Interviewer: The surface this binder covers is a largely hydrophobic, mostly helical patch on an HPr family phosphocarrier from Eubacteriales.

The target sequence is: MKEEVNGMSKKEIIVSNVSEEHNNPIAELVQVACRFDSEIILESDNRRINAKSIMGIMAFNPSKGMTVNIEANGEDEQEALVAMEKFLVCE

The starting minibinder, 93 residues long, is: SLAPLNHLSPGEARRAVARLDRAIARNARKLVRDVKKAKKKGRGADAIIKRAMKRLKKQLEKVLPDPGYKNLIQRILDIVEDVFKFMAAYIMS

Predicted complex (target, then binder):
């Protein structure tokens, strides 16, 4: 499911039990995204948001069963993708 | 979620969200600068976080002045405070 397009890395995942596994999943997800220099975009149903934005994540509202495309672009894009997937899939 | 903004038109909601986001970003940048200064002086970050949160609350209330948004604003502030605490702890480490 991973694909590189024009110098970015992409991956499609299905969100797991994020809200059940974490007390403040929005804050934790933003913190994960902010560890990386890469730009990180989450996309679902034509909604695209910056994963480093608290307001963006609140509006996106990742929930169990939601199909999300993760895009990362930067020097640490591979590491960013792995970390974002790990958090959203709860692995 | 941003469900309380559903009473606004999509354009109004988008503009409000952008203003909230900008206020948070400005306060995050100031927090980072202030915490770095405090670290150099051997001081803690608790008062800096408290002042940043007080300043941010006023700014969010200006964007959404209707009392019906009080709970949404508080939820945003709780999330931001957790993020600011992590940022400050990272800088201090």

How do they meet?

Designer: Binder helix 1 lies against target M55 and S53, while helix 3 reaches from target I54, M55 and M58 across to A27 and Q31. Every structure and binding outcome here is computed, not measured.

Interviewer: Is the I76Y candidate a stronger binder than the starting baseline?

Designer: No, it is predicted to be weaker. I76, in binder helix 3, rests against target M55 and M58. Tyrosine yields no reliable bound arrangement, perhaps because its ring is too bulky.

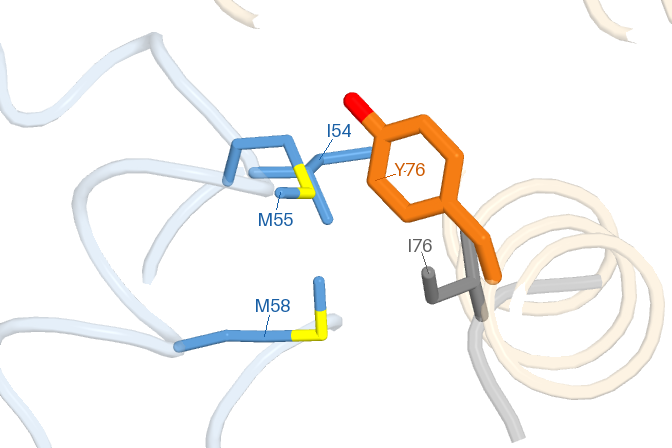
I76Y beside target I54, M55 and M58, with the old side chain gray, the new one orange and target residues blue. These views use one predicted model apiece and draw its polar contacts as dashes; the discussion ignores those that don't recur across predictions.

Interviewer: Is it fair to say that A16L outperforms the baseline?

Designer: No, predicted performance is on par. Neither side chain at this helix 1 position keeps steady contact with the target.

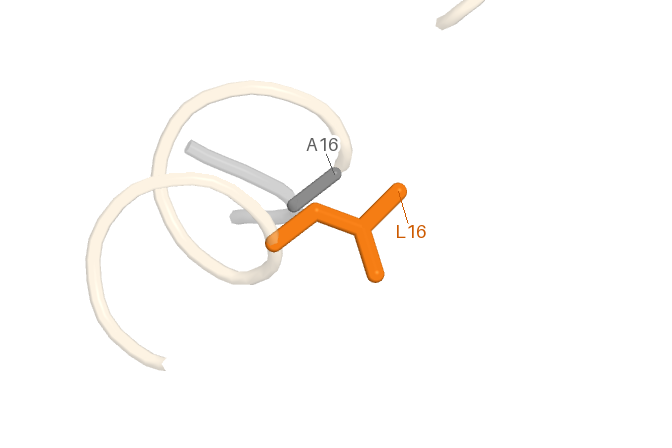
A16L, with no target residue near enough to draw.

Interviewer: Would D78N strengthen the binder's grip?

Designer: No, modelled binding stays roughly where it was. Charged or neutral, this helix 3 residue only grazes target N24.

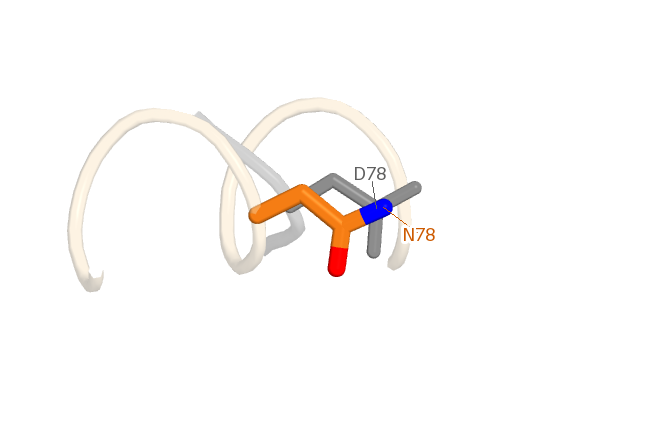
D78N, with no target residue within drawing range.

Interviewer: How does L2Y alter the interaction?

Designer: It leaves the predicted interaction about the same. The binder's loop leucine touches target M55, M58 and A59, whereas tyrosine finds no lasting partner. Elsewhere, binder Y90 gains target R35 and binder I79 loses target A27.

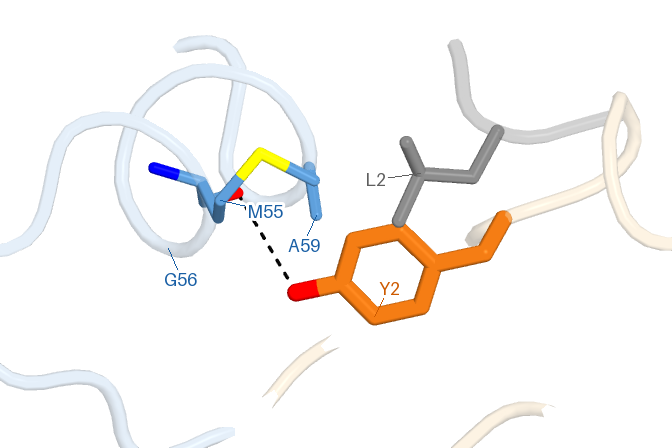
L2Y near target M55, G56 and A59, with the old binder laid onto the new pose.

Interviewer: Does S1I improve recognition of the target?

Designer: No, computed recognition is essentially unaffected. Isoleucine at the binder's tip settles against target M58, which serine only brushes. Binder I24 and Y90 gain contacts while L2 and I79 lose some, so the changes may cancel.

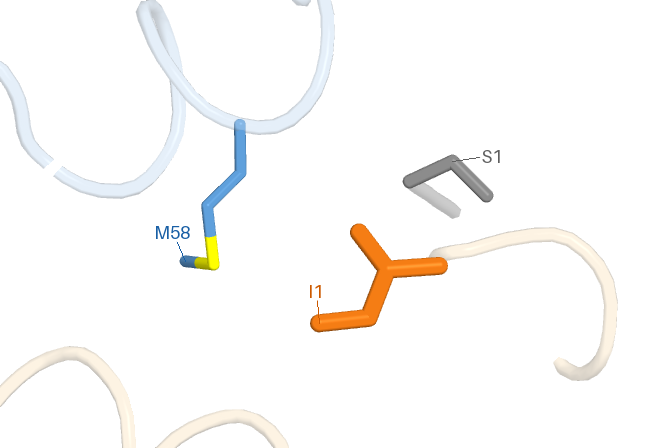
S1I beside target M58.

Interviewer: Is the L20D candidate a stronger binder than the baseline?

Designer: No, it is predicted to be equivalent. Aspartate in helix 1 meets target M55 as leucine does, although binder I24 loses that methionine. A small acidic group seems tolerable here.

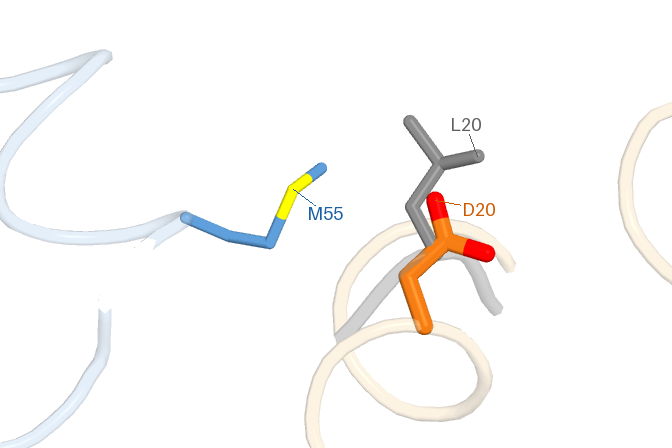
L20D beside target M55.

Interviewer: Does D21F outperform the baseline?

Designer: No, it underperforms by a wide margin in the predictions. D21, in binder helix 1, hydrogen-bonds to target S53 and leans on M55. Phenylalanine cannot make that bond and adds bulk, which may explain why no dependable pose emerges.

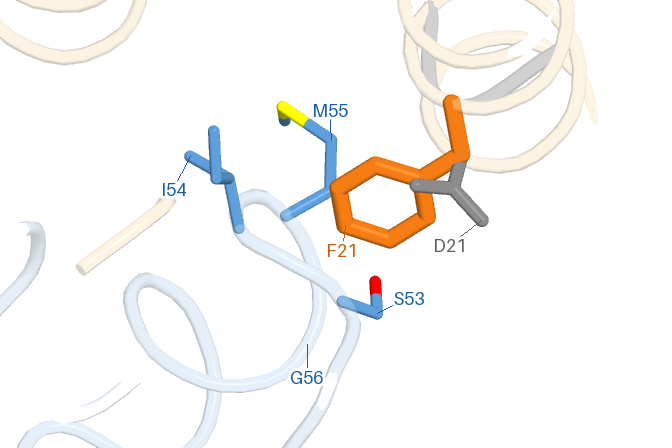
D21F laid onto the earlier design's pose, near target S53, I54, M55 and G56.

Interviewer: Would I24K tighten the grip?

Designer: No, it weakens the predicted grip. I24, also in binder helix 1, lies against target M55, and the lysine candidate has no convincing placement. A charge probably suits this nonpolar contact poorly.

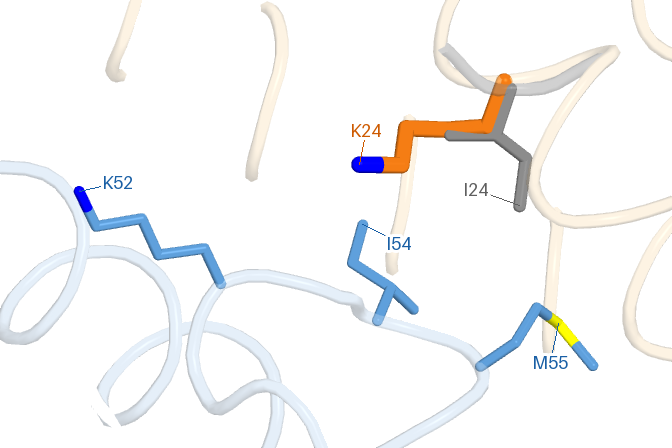
I24K laid onto the earlier design's pose, near target K52, I54 and M55.

Interviewer: What does L2V do to the interaction?

Designer: The modelled interaction is largely unaltered. Valine only skims target M55, giving up leucine's hold on M58 and A59, and binder I79 loses target I26 and A27. Together with L2Y, this suggests the loop leucine is dispensable.

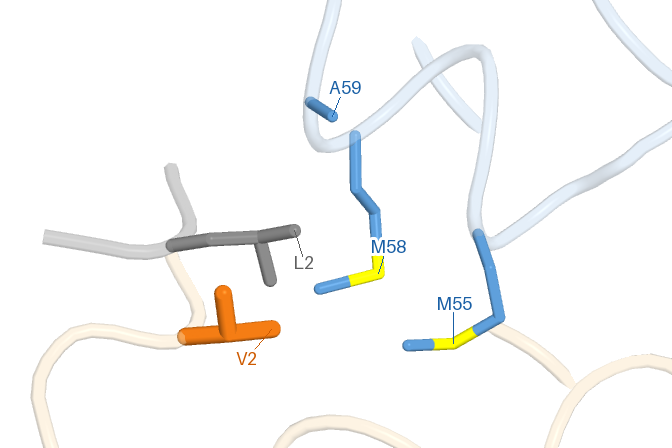
L2V near target M55, M58 and A59.

Interviewer: Does L72F confer improved recognition?

Designer: Yes, predicted recognition improves greatly, and this becomes the baseline. Leucine in helix 3 grazes target M58, and phenylalanine grazes both M55 and M58. Binder S1 gains a backbone-to-backbone hydrogen bond with target M58, while binder L2 loses target M55. These modest shifts do not explain so large a gain.

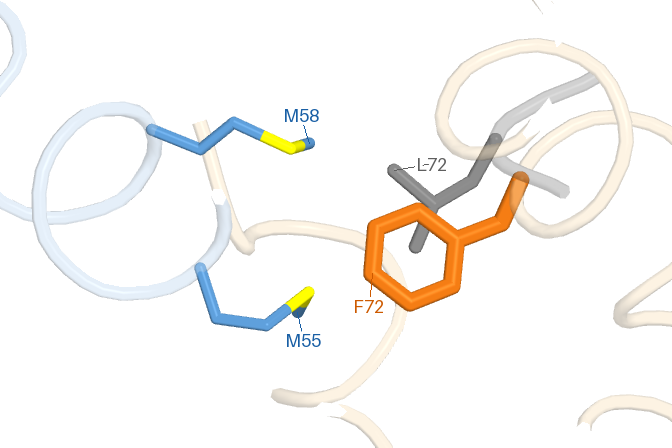
L72F beside target M55 and M58.

Interviewer: Is the F86L candidate stronger than that baseline?

Designer: Yes, it is predicted to be stronger, and the mutation is kept. Both side chains contact target A27, E28 and Q31 from helix 3, but binder M87 now reaches target C34. The smaller leucine may let the helices settle together.

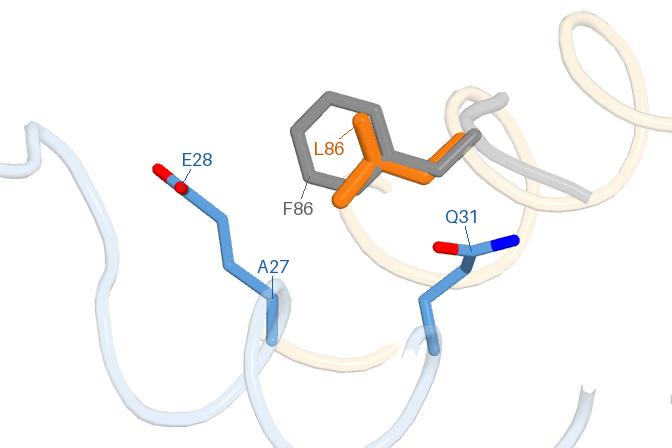
F86L beside target A27, E28 and Q31.

Interviewer: Is it fair to say that L20R outperforms the baseline?

Designer: No, its computed binding is far worse. Arginine still touches target M55, but the hydrogen bonds from binder D21 to target S53 and binder S1 to target M58 disappear, and binder L2 leaves target A59. Since aspartate is tolerated in the starting design, the trouble may be length or positive charge rather than polarity itself.

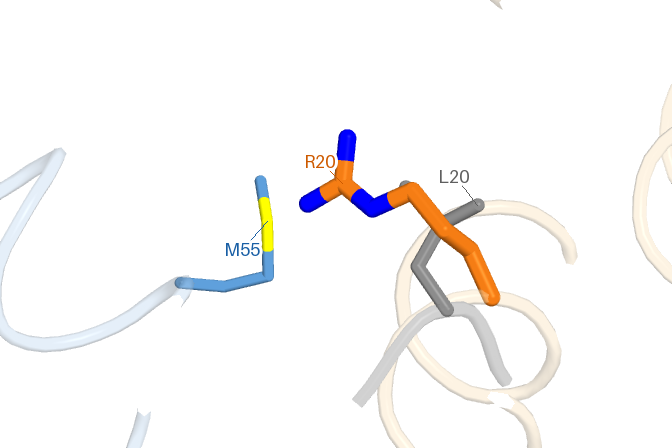
L20R beside target M55.

Interviewer: Would L20F strengthen the grip?

Designer: No, expected binding stays about level. The ring keeps leucine's contact with target M55, and binder V17 joins in. The binder's S1 hydrogen bond vanishes here too, so that loss alone is unlikely to explain the arginine result.

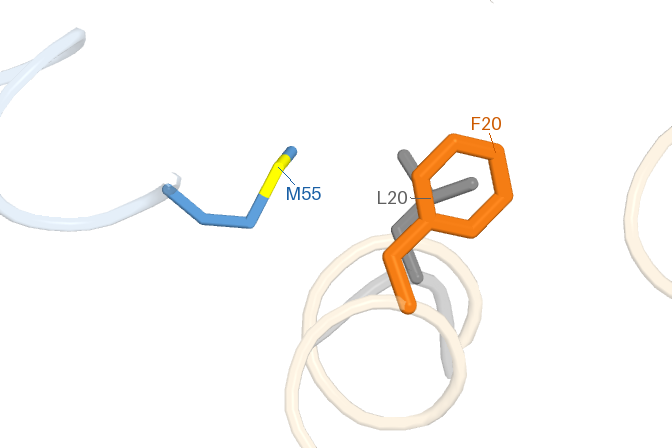
L20F beside target M55.

Interviewer: How does V83L alter the interaction?

Designer: The predicted interaction is enhanced, and the mutation joins the baseline. Leucine in helix 3 keeps valine's contacts with target V30 and I54 and trades A27 for Q31, while binder I24 gains target I54. Its longer nonpolar side chain plausibly fills the space between the target's helices better.

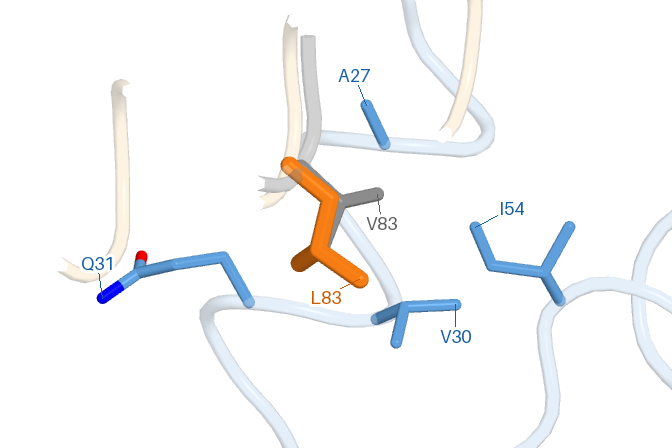
V83L among target A27, V30, Q31 and I54.

Interviewer: Does R75M improve recognition?

Designer: No, modelled recognition is about the same. Arginine in helix 3 lightly touches target I26 and M58, and methionine merely brushes M58, so the charge appears to matter little.

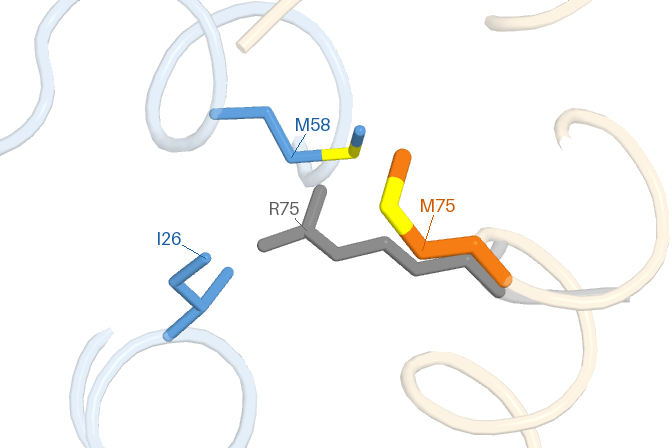
R75M near target I26 and M58.

Interviewer: Is the M87L candidate a stronger binder?

Designer: No, the two are predicted to be equivalent. This helix 3 residue switches from target C34 to Q31, apparently an even exchange, and the baseline keeps methionine.

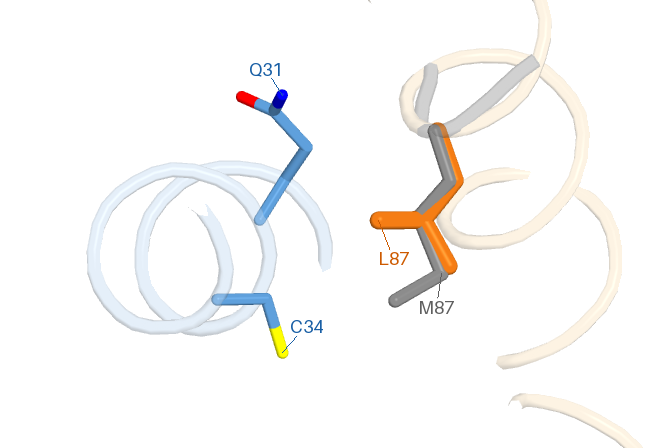
M87L beside target Q31 and C34.

Interviewer: Does R75F outperform the baseline?

Designer: No, computed performance is on par. Phenylalanine turns arginine's glancing touch on target M58 into real packing, and binder F72 closes onto M58 too. Added contact does not necessarily raise predicted affinity.

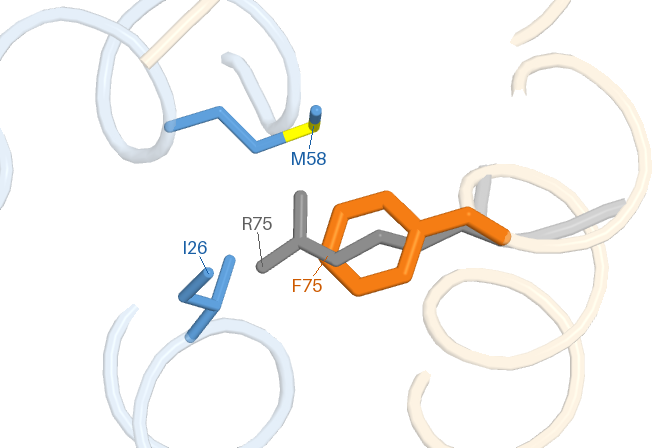
R75F near target I26 and M58.

Interviewer: Would I76Y strengthen the grip of the present baseline?

Designer: No, it sharply weakens the predicted grip. Tyrosine reaches target I54 as well as M55 and M58, but binder I24 loses target I54 and M55, and binder L2 shifts from target M58 to M55. The ring seems to crowd its neighbours, consistent with its setback in the starting design.

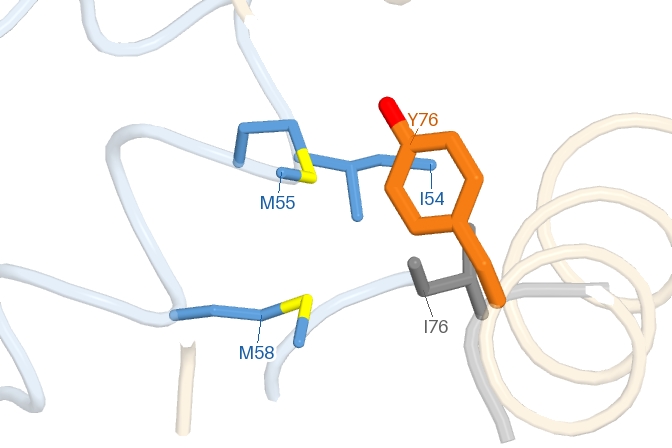
I76Y beside target I54, M55 and M58.

Interviewer: Which candidate is best overall?

Designer: The one carrying L72F, F86L and V83L. It is predicted to bind far better than the start, with a confidently modelled interface.

Its sequence is: SLAPLNHLSPGEARRAVARLDRAIARNARKLVRDVKKAKKKGRGADAIIKRAMKRLKKQLEKVLPDPGYKNFIQRILDIVEDLFKLMAAYIMS

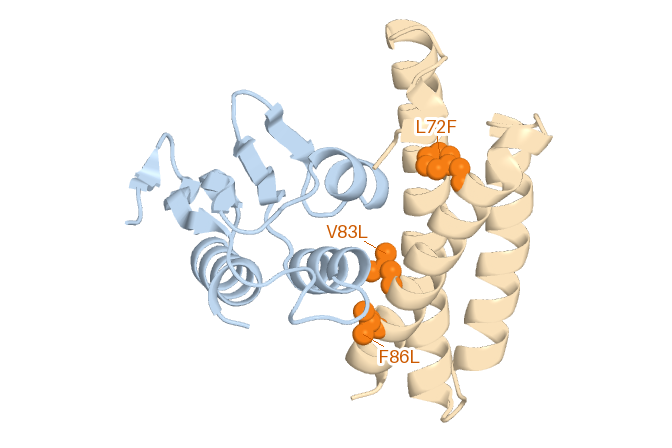
The whole final complex, with the target pale blue, the binder pale orange and the side chains that differ from the start as orange spheres.

Interviewer: What does this target want from a binder?

Designer: The predictions favor aliphatic side chains around target I54, M55 and M58, supplied by binder I24, I76, I79 and V80. Beside that core, binder D21 hydrogen-bonds to target S53, and binder D82 to target N24, though no mutation tests the latter. Leucines at binder positions 83 and 86 suit the target helix spanning A27 to Q31, and phenylalanine is preferred to leucine at 72 despite its light contact.

The mutations at binder positions 1, 2, 16, 75, 78 and 87 make little predicted difference, and position 20 accepts leucine, aspartate or phenylalanine. The predictions argue against arginine at 20, lysine at 24, and bulky aromatic rings in place of the binder's D21 or I76.